The target, a cupin from Thioalkalivibrio: MRVITQNEHEFHPMGSDSDLEVCMVREAENGGISGFIRIRKGATLPRHRHIDAEETYMIKGRMDLGDGRIAQAGDYLVMDPDEVHEMVAMEDSLFFVTAHKGVEWL

The starting antibody Fv, heavy and light variable domains: VH: EVQLQESGPGLVKPSQSLSLTCTVTGYSMTSPYWLNWLRQLPGNKLEWMGYIFFGLLKAYNPSLKRRISITRDTSKNQFFLQLNSVTTEDTATYYCARAWGKKKLAMDYWGQGTSVTVSS VL: DIQMTQTTSSLSASLGDRVTISCRASQDIKKKLNWYQQKPDGTVKLLIYYANNLQSGVPSRFSGSGSGTDYSLTISNLDQDDIATYFCQQDNSFHYTFGGGTKLEIK

The two are predicted to dock like this:
């Protein structure tokens, strides 16, 4: 059993701006990736393609999913391989992601 | 003491795939570095090809039309370039480079470059 | 794509001179502009990041300036070791682009 405590979380920018950050907690050679995404109110999770399936759990905040739906704390999302979207934070938001291969900026 | 070194074949035939390896010493790839591939085309033209960050996040130059793939192997401290369906226009010197820092994506260490010719 | 333009492709100067190399972006890049030096043997080195921050180990006679779409690299007290090609590069977008380079020669 490994435990990564909240105090050990290190967030790093996912681009040139600090409004979108990642804290990676798991990367396995053939077991995929897991991490926390933190995004400030009004910022965009830019248009991207999911390289493989991804599961997301909303911890805090609200995200406009780009299709009229809103995800909020407690919601669970599944993205299919090759799915393309962008999302906008309606509030300061935090979510957990786990995926086989992550995303590609478009 | 940080070093990046490109390696791979110097000659590739048209329509085949180009595969290059960047070997990194002096730091661990588990650190939050942006790992880039670049090339210098004839006429001194530098072109950014793509990067990988944490294995999570990738970006590719749109001009490469999904011919490109960047991957990494943290156990070997290596990351890789694959460029499919090459033509003579892919003849270049290829570089790997890293970027670090919360407020910059500037590439602070570069490999020495490796020459690749695409020819029949 | 953000296009980066270095209108001067070649520059000739004397030892001890002060030169300025210009770089223009096709849109506001919010100072997310880096300068690189490529020596004749092909080795590449970061000089300036975020428009005006000097990279560790780079002599203070190098400086950067600019904002918006217009940026410049200034090299004071030119030295023989400064014979190189200088490139600007933006990281404002996810898809990085370079200027065409400015080759500096010492006469």
């Amino acid at each position: 059993m490994r435990v990564i405590t909240q105090n050990e979380h290190e967030f790093h920018p996912m681009g040139s701006d600090s409004d979108l950050e990642v804290c990676m907690v798991r990367e396995a050679e053939n077991g995929g990736i897991s991490g926390f995404i933190r995004i400030r109110k009004g910022a965009t999770l830019p248009r991207h393609r999911h390289i493989d399936a991804e599961e997301t759990y909303m911890i805090k905040g609200r995200m406009d999913l780009g299709d009229g739906r809103i995800a909020q704390a407690g919601d669970y999302l599944v993205m299919d391989p090759d799915e393309v979207h962008e999302m906008v934070a309606m509030e300061d938001s935090l979510f957990f992601v786990t995926a086989h291969k992550g995303v590609e900026w478009l | 003491e940080v070093q990046l070194q490109e390696s791979g074949p110097g000659l590739v035939k048209p329509s085949q795939s180009l595969s290059l390896t960047c070997t990194v010493t002096g730091y661990s790839m588990t650190s939050p570095y942006w790992l880039n591939w670049l090339r210098q085309l004839p006429g001194n033209k530098l072109e950014w090809m793509g990067y990988i960050f944490f294995g999570l996040l990738k970006a590719y130059n749109p001009s490469l039309k999904r011919r490109i793939s960047i991957t990494r192997d943290t156990s070997k401290n290596q990351f890789f370039l694959q460029l499919n369906s090459v033509t003579t226009e892919d003849t270049a010197t290829y570089y790997c480079a890293r970027a670090w820092g919360k407020k910059k994506l500037a590439m602070d260490y570069w490999g020495q470059g490796t020459s690749v010719t695409v020819s029949s | 794509d953000i296009q980066m333009t270095q209108t001067t492709s070649s520059l000739s100067a004397s030892l001890g001179d002060r030169v300025t190399i210009s770089c223009r972006a096709s849109q506001d890049i919010k100072k997310k502009l880096n300068w690189y030096q490529q020596k004749p043997d092909g080795t590449v080195k970061l000089l300036i990041y975020y428009a005006n921050n000097l990279q560790s180990g780079v002599p203070s006679r190098f400086s950067g300036s600019g904002s918006g779409t217009d940026y410049s690299l200034t090299i004071s007290n030119l030295d023989q070791d400064d014979i190189a090609t200088y490139f600007c590069q933006q990281d404002n977008s996810f898809h990085y682009t370079f200027g065409g380079g400015t080759k500096l020669e010492i006469k």

Residues are numbered sequentially along each chain. The site combines strands and loops of the target. Its Val22, Met24 and Ile33 form a hydrophobic patch, its Val103 to Trp105 offer backbone for hydrogen bonding, and a loop from His12 to Asp17 lies alongside. CDR-H2 covers the strands, while CDR-H1, CDR-H3 and the light chain meet the loop.

All structures and binding outcomes here are calculated, and none has been tested by experiment. Each trial modifies the best design so far, the incumbent, and is compared with it.

## Trial 1: CDR-H2 aromatics

Phenylalanine in place of Tyr51, isoleucine in place of Phe53 and phenylalanine in place of Tyr60, all in the heavy chain, give a much lower predicted affinity. Phe51 gains packing on target Trp105, and Phe60 stays against target Glu104. Ile53, however, loses the ring's contact with target Val22 and only grazes Met14. Heavy-chain Leu56 and Leu57 also lose contacts. Looser hydrophobic packing may be responsible, though no single substitution can be blamed.

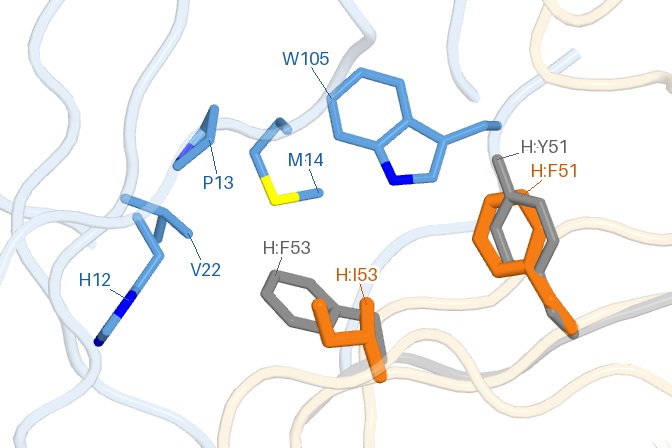
Heavy-chain Ile53 and Phe51 near target Met14, Val22 and Trp105, with old side chains gray, new ones orange and target residues blue. Each close-up shows one of several predicted models, with close polar atoms joined by dashes; the text goes by what most predictions agree on, which may be fewer bonds.

## Trial 2: Heavy-chain 59

With threonine in place of heavy-chain Ala59, in CDR-H2, the design is predicted to bind worse. Alanine's methyl group rests on target Trp105, whereas the larger threonine hardly reaches it. A branched side chain probably fits less well beside the indole ring.

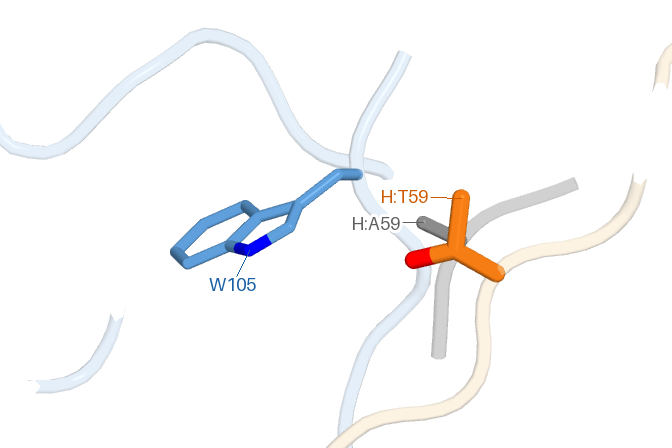
Threonine in place of heavy-chain Ala59, with target Trp105.

## Trial 3: CDR-H2 and CDR-H3

The heavy chain takes glutamine in place of Gly55, lysine in place of Leu57, leucine in place of Tyr60 and arginine in place of Leu105. The calculation strongly disfavors the variant and finds no reliable pose. In the incumbent, Leu57 lies against target Met14 and Trp105, and Leu105 against target Gly15 and Ser16. Burying positive charges there could be costly, but without a pose this remains conjecture.

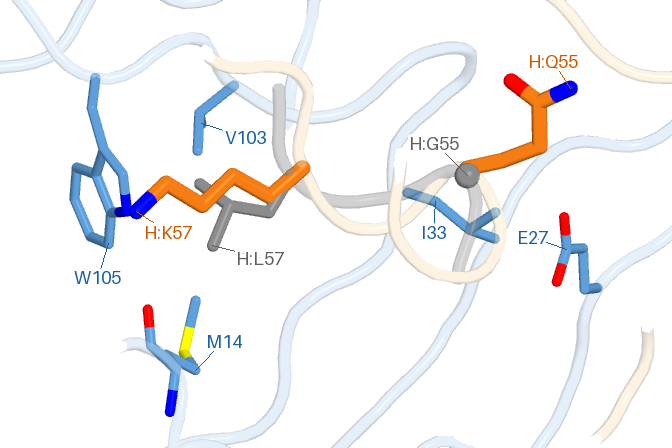
Heavy-chain Lys57 and Gln55, laid onto the incumbent's pose, near target Met14, Glu27, Ile33 and Trp105.

## Trial 4: Aliphatic side chains

Methionine in place of Tyr51, isoleucine in place of Leu56, valine in place of Ala59 and valine in place of Leu105, all in the heavy chain, are predicted to bind much worse. Ile56 keeps target Met24 and Ile33 but loses Val22, and Met51 makes no consistent contact. The valines retain their predecessors' partners. Since every new residue is hydrophobic, the result suggests that shape matters as well.

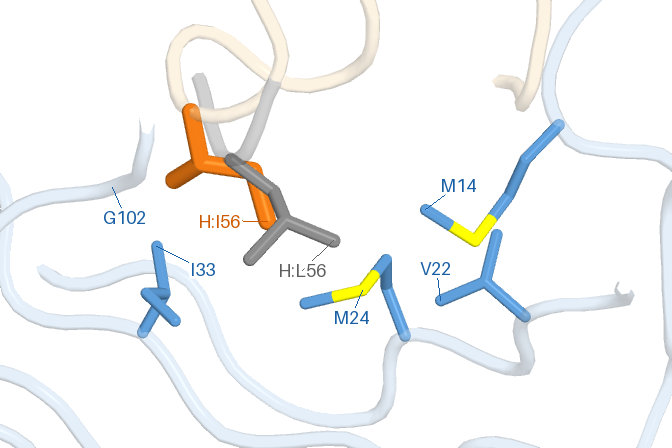
Isoleucine in place of heavy-chain Leu56, with target Met14, Val22, Met24 and Ile33.

## Trial 5: CDR-H2 and CDR-L3

This trial puts aspartate in place of heavy-chain Phe53, glycine in place of heavy-chain Leu56, phenylalanine in place of light-chain Asp91 and aspartate in place of light-chain Asn92. Predicted affinity is far lower, and the placement of the antibody is uncertain. The heavy-chain substitutions remove side chains that cover the target's hydrophobic patch and bring a charge toward it. That is a plausible cause, although the light-chain changes beside target Ser16 may contribute.

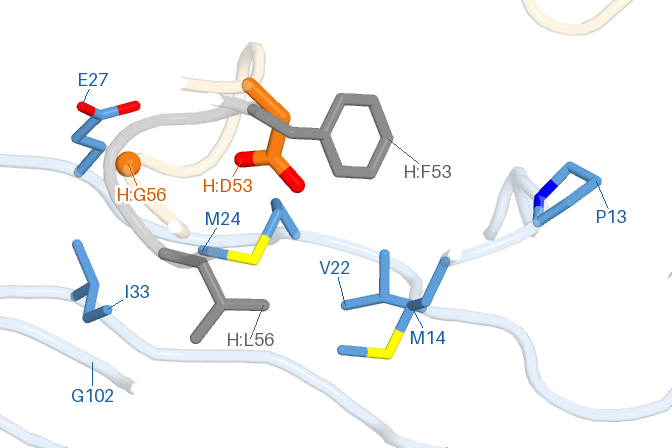
Heavy-chain Gly56 and Asp53, laid onto the incumbent's pose, near target Met14, Val22, Met24 and Ile33.

## Trial 6: Heavy-chain 32

Aspartate in place of heavy-chain Pro32, in CDR-H1, is disfavored by the calculation. It preserves the packing on target His12 and adds a hydrogen bond to it. Yet contacts with target Pro13, Gly15 and Ser16 disappear elsewhere. Proline's rigid ring may help position the antibody along this target loop, a service the new bond does not replace.

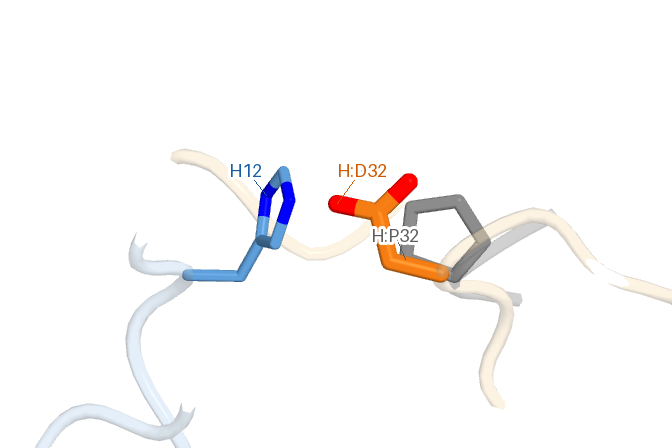
Aspartate in place of heavy-chain Pro32, with target His12.

## Trial 7: Heavy-chain 55, 58 and 105

Phenylalanine in place of Gly55, isoleucine in place of Lys58 and aspartate in place of Leu105 leave predicted affinity about unchanged. Where glycine makes only glancing contact, Phe55 lies along target Glu27 to Glu29 and forms a backbone hydrogen bond to Glu27. Ile58 adds packing on target Glu104, and Asp105 bonds to the backbone of target Ser16. Meanwhile, heavy-chain Leu56 loses target Ile33, and heavy-chain Arg72 loses its salt bridge to Glu27. Gains and losses appear to cancel, and the incumbent stays.

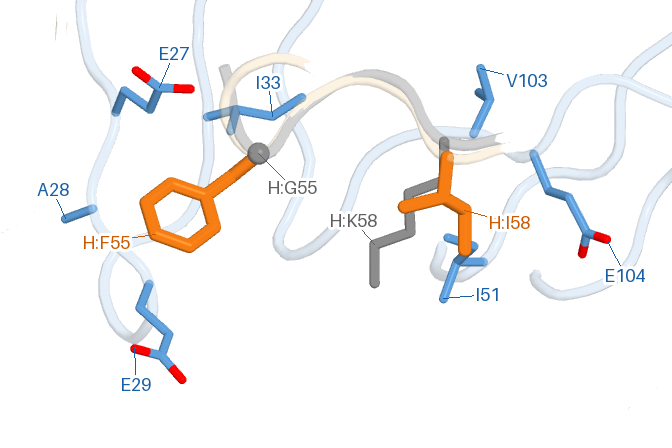
Heavy-chain Ile58 and Phe55 near target Glu27, Glu29, Ile51 and Glu104.

## Trial 8: CDR-H2 tip and light-chain 95

With glutamate in place of heavy-chain Gly55, glutamine in place of heavy-chain Leu56 and asparagine in place of light-chain His95, the design is predicted to bind far worse. No dependable pose emerges. In the incumbent's arrangement, Glu55 would approach the like charge of target Glu27, and Gln56 would put an amide on the hydrophobic patch. The histidine that rests on target Leu106 is also gone. Any of these could matter.

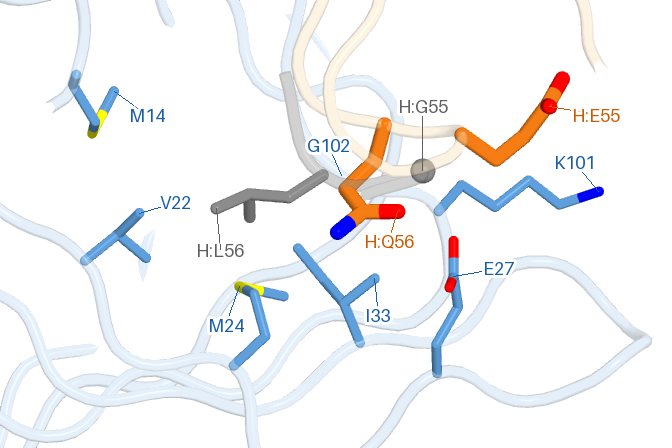
Heavy-chain Gln56 and Glu55, with target Val22, Met24, Glu27 and Ile33.

## Trial 9: Heavy-chain 58

Glycine in place of heavy-chain Lys58, in CDR-H2, sharply lowers predicted affinity. Lysine packs against target Ile51 while its backbone bonds to target Val103 and Trp105, as neighboring strands do in a sheet. Glycine keeps only the bond to Trp105, and the pose shifts. A side chain here probably both supplies packing and holds the backbone in the extended shape needed for pairing.

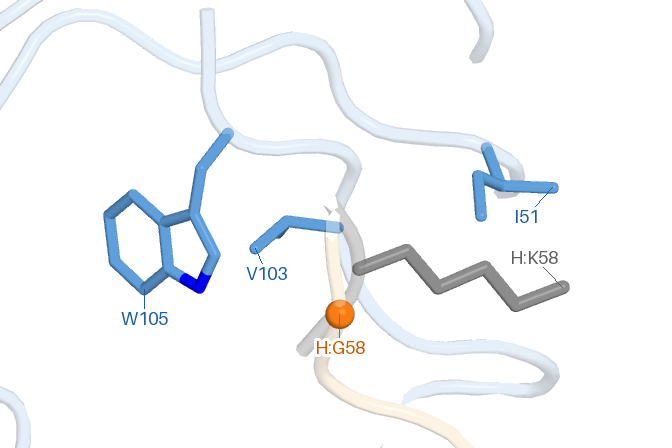
Glycine in place of heavy-chain Lys58, with target Ile51, Val103 and Trp105.

## Trial 10: Light-chain 91

Threonine in place of light-chain Asp91, in CDR-L3, raises predicted affinity and gives a new incumbent. Either residue bonds to target Ser16 through its backbone, and heavy-chain Lys102 loses its contact with target Pro13, so the contacts do not explain the gain. A small neutral side chain may cost less to shield from water than a carboxylate.

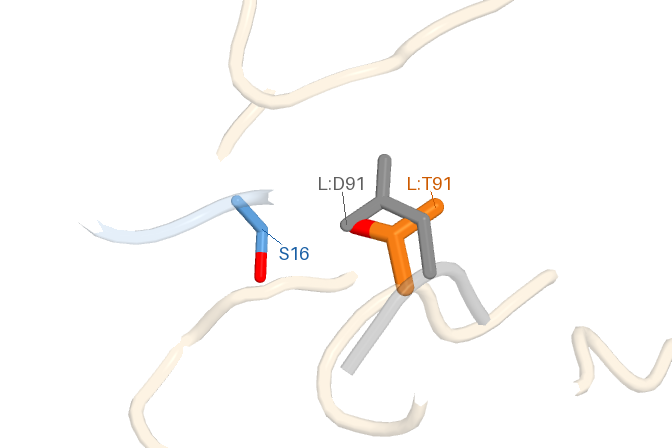
Threonine in place of light-chain Asp91, with target Ser16.

## Trial 11: Heavy-chain 56 and 58, light-chain 94

Phenylalanine in place of heavy-chain Leu56, isoleucine in place of heavy-chain Lys58 and proline in place of light-chain Phe94 are predicted to bind about as well as the incumbent, which is retained. Phe56 gives up target Val22 but adds packing on Gly102 and Val103. Ile58 packs on target Ile51 and Glu104 with its backbone pairing intact. Pro94 loses the ring's contacts with target Pro46 and Trp105, perhaps offsetting the added heavy-chain packing.

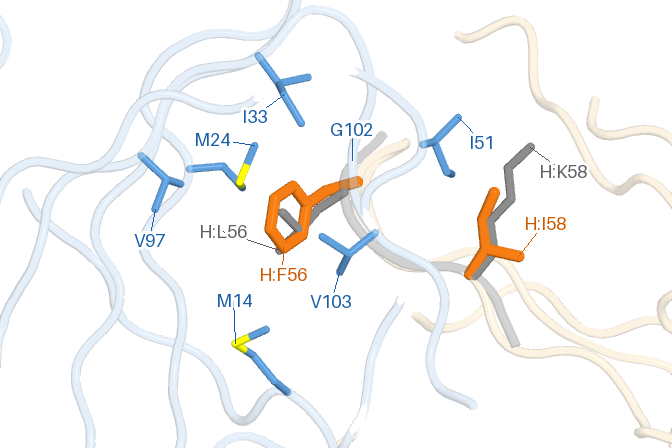
Heavy-chain Phe56 and Ile58 near target Met14, Met24, Ile33, Ile51 and Val103.

## Trial 12: Heavy-chain 51, 54, 57 and 105

Aspartate in place of Tyr51, leucine in place of Phe54, isoleucine in place of Leu57 and isoleucine in place of Leu105 are strongly disfavored by the calculation. Leu54 and Ile105 keep the existing contacts, and Ile57 reaches target Met14 and Val103 as well as Trp105. Asp51 loses tyrosine's slight contact with Trp105, and the backbone bond that heavy-chain Gly55 makes to target Glu27 in this incumbent disappears. These modest changes hardly explain so large a drop, though a charge at 51 might unsettle CDR-H2.

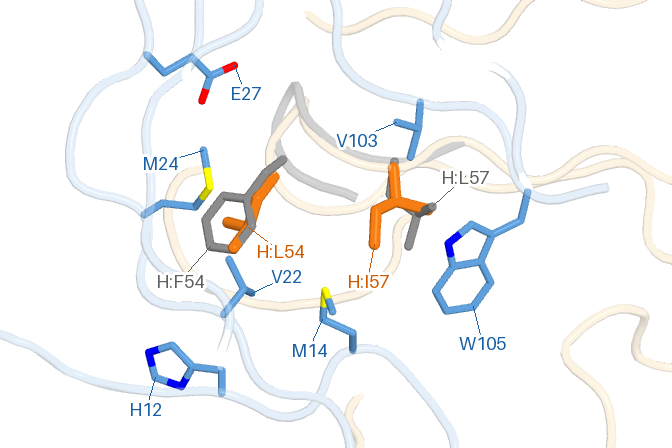
Heavy-chain Ile57 and Leu54 near target Met14, Met24, Val103 and Trp105.

## Trial 13: Heavy-chain 32, 54 and 57

Predicted affinity is much lower with valine in place of Pro32, proline in place of Phe54 and isoleucine in place of Leu57. Each keeps its target partner: His12, Met24 and Trp105, respectively. However, heavy-chain Leu56 leaves target Val22 and Met24 for Gly31 and Lys101. Proline's restricted backbone may reshape the tip of CDR-H2 and draw the leucine off the patch, although its effect is not isolated.

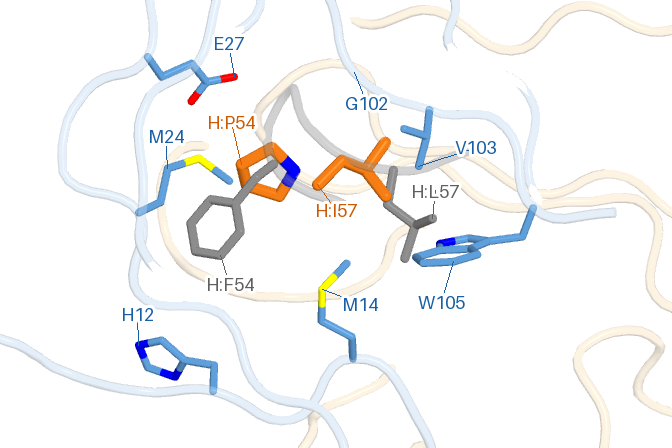
Heavy-chain Ile57 and Pro54 near target Met14, Met24 and Trp105.

## Trial 14: Heavy-chain 58, CDR-L1 and CDR-L3

Isoleucine in place of heavy-chain Lys58 is combined with three light-chain substitutions: histidine in place of Lys32, aspartate in place of Asn92 and isoleucine in place of Phe94. The design is predicted to bind better and becomes the incumbent.

Ile58, a residue well suited to strands, again packs on target Ile51 and Glu104. His32 exchanges a salt bridge with target Asp17 for a hydrogen bond, and Ile94 preserves the contacts with target Pro46 and Trp105. Light-chain Thr91 gains a further bond to target Ser16, while Asp92 brings a like charge near Asp17. The credit belongs to the set, since Ile58 also appears in trials 7 and 11 without a net gain.

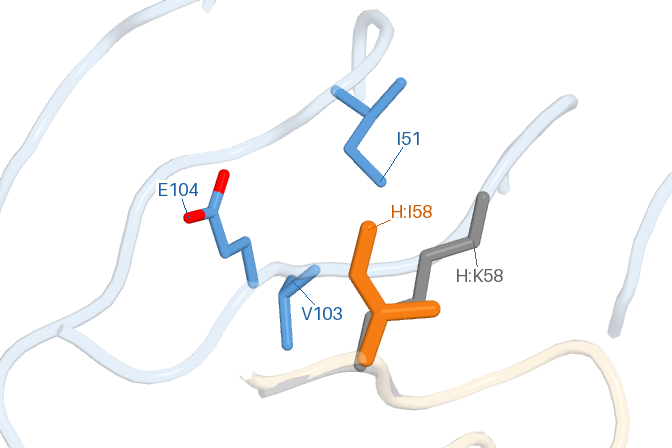
Isoleucine in place of heavy-chain Lys58, with target Ile51, Val103 and Glu104.

## Trial 15: CDR-H1 and heavy-chain 55

Isoleucine in place of Met29, phenylalanine in place of Trp34 and alanine in place of Gly55 are favored by the calculation and are carried forward. Position 29 makes no consistent target contact with either residue. Phe34 keeps target Met14 but gives up Gly15. Ala55 retains the backbone bond to target Glu27 and adds packing against it. Nearby, heavy-chain Tyr51 gains a hydrogen bond to target Trp105, and heavy-chain Phe53 and Phe54 reach target Met14 and Val22, respectively. Despite losses at target His12 and Ser16, the combination seems to seat CDR-H2 more snugly.

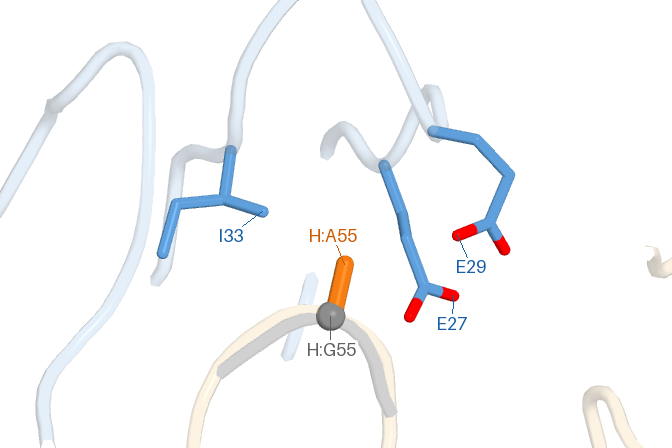
Alanine in place of heavy-chain Gly55, with target Glu27, Glu29 and Ile33.

## The resulting design

The best design combines the substitutions of trials 10, 14 and 15. It has a confidently modelled interface and is predicted to bind far better than the starting antibody.

Its sequences are: VH: EVQLQESGPGLVKPSQSLSLTCTVTGYSITSPYFLNWLRQLPGNKLEWMGYIFFALLIAYNPSLKRRISITRDTSKNQFFLQLNSVTTEDTATYYCARAWGKKKLAMDYWGQGTSVTVSS VL: DIQMTQTTSSLSASLGDRVTISCRASQDIKKHLNWYQQKPDGTVKLLIYYANNLQSGVPSRFSGSGSGTDYSLTISNLDQDDIATYFCQQTDSIHYTFGGGTKLEIK

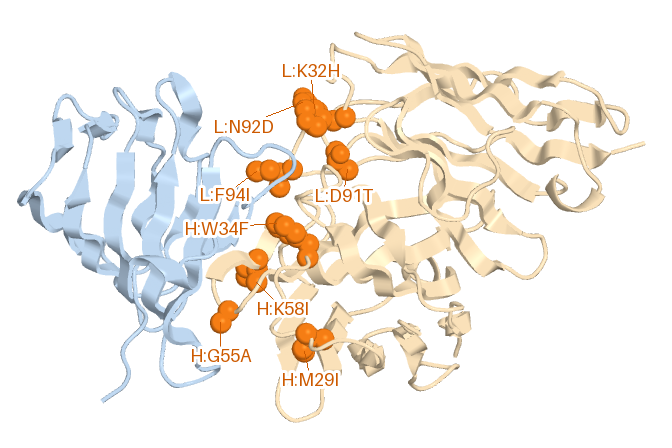
The final complex, with the target pale blue, the antibody pale orange and side chains that differ from the start as orange spheres.

## What this target wants

The predictions favor an interface carried by CDR-H2. Heavy-chain Phe53, Phe54 and Leu56 cover target Met14, Val22, Met24 and Ile33. Position 56 suits leucine, with phenylalanine tolerated in one combination. Heavy-chain 58 needs a side chain, such as isoleucine, that packs while its backbone pairs with target Val103 and Trp105. Heavy-chain Tyr51, Leu57 and the small Ala59 surround Trp105, joined by a hydrophobic residue at light-chain 94. Alanine at heavy-chain 55 fits against target Glu27.

Along the target's His12 to Asp17 loop, the calculation favors proline at heavy-chain 32 and threonine over aspartate at light-chain 91. The best design also meets this loop with heavy-chain Phe34 and Leu105 and light-chain His32.

The clearest substitutions to avoid, each disfavored on its own, are glycine at heavy-chain 58, threonine at 59 and aspartate at 32. Combined substitutions also caution against charged or polar replacements for the hydrophobic residues of CDR-H2, and against proline at heavy-chain 54. An added hydrogen bond or contact is no guarantee of higher predicted affinity when existing packing is lost.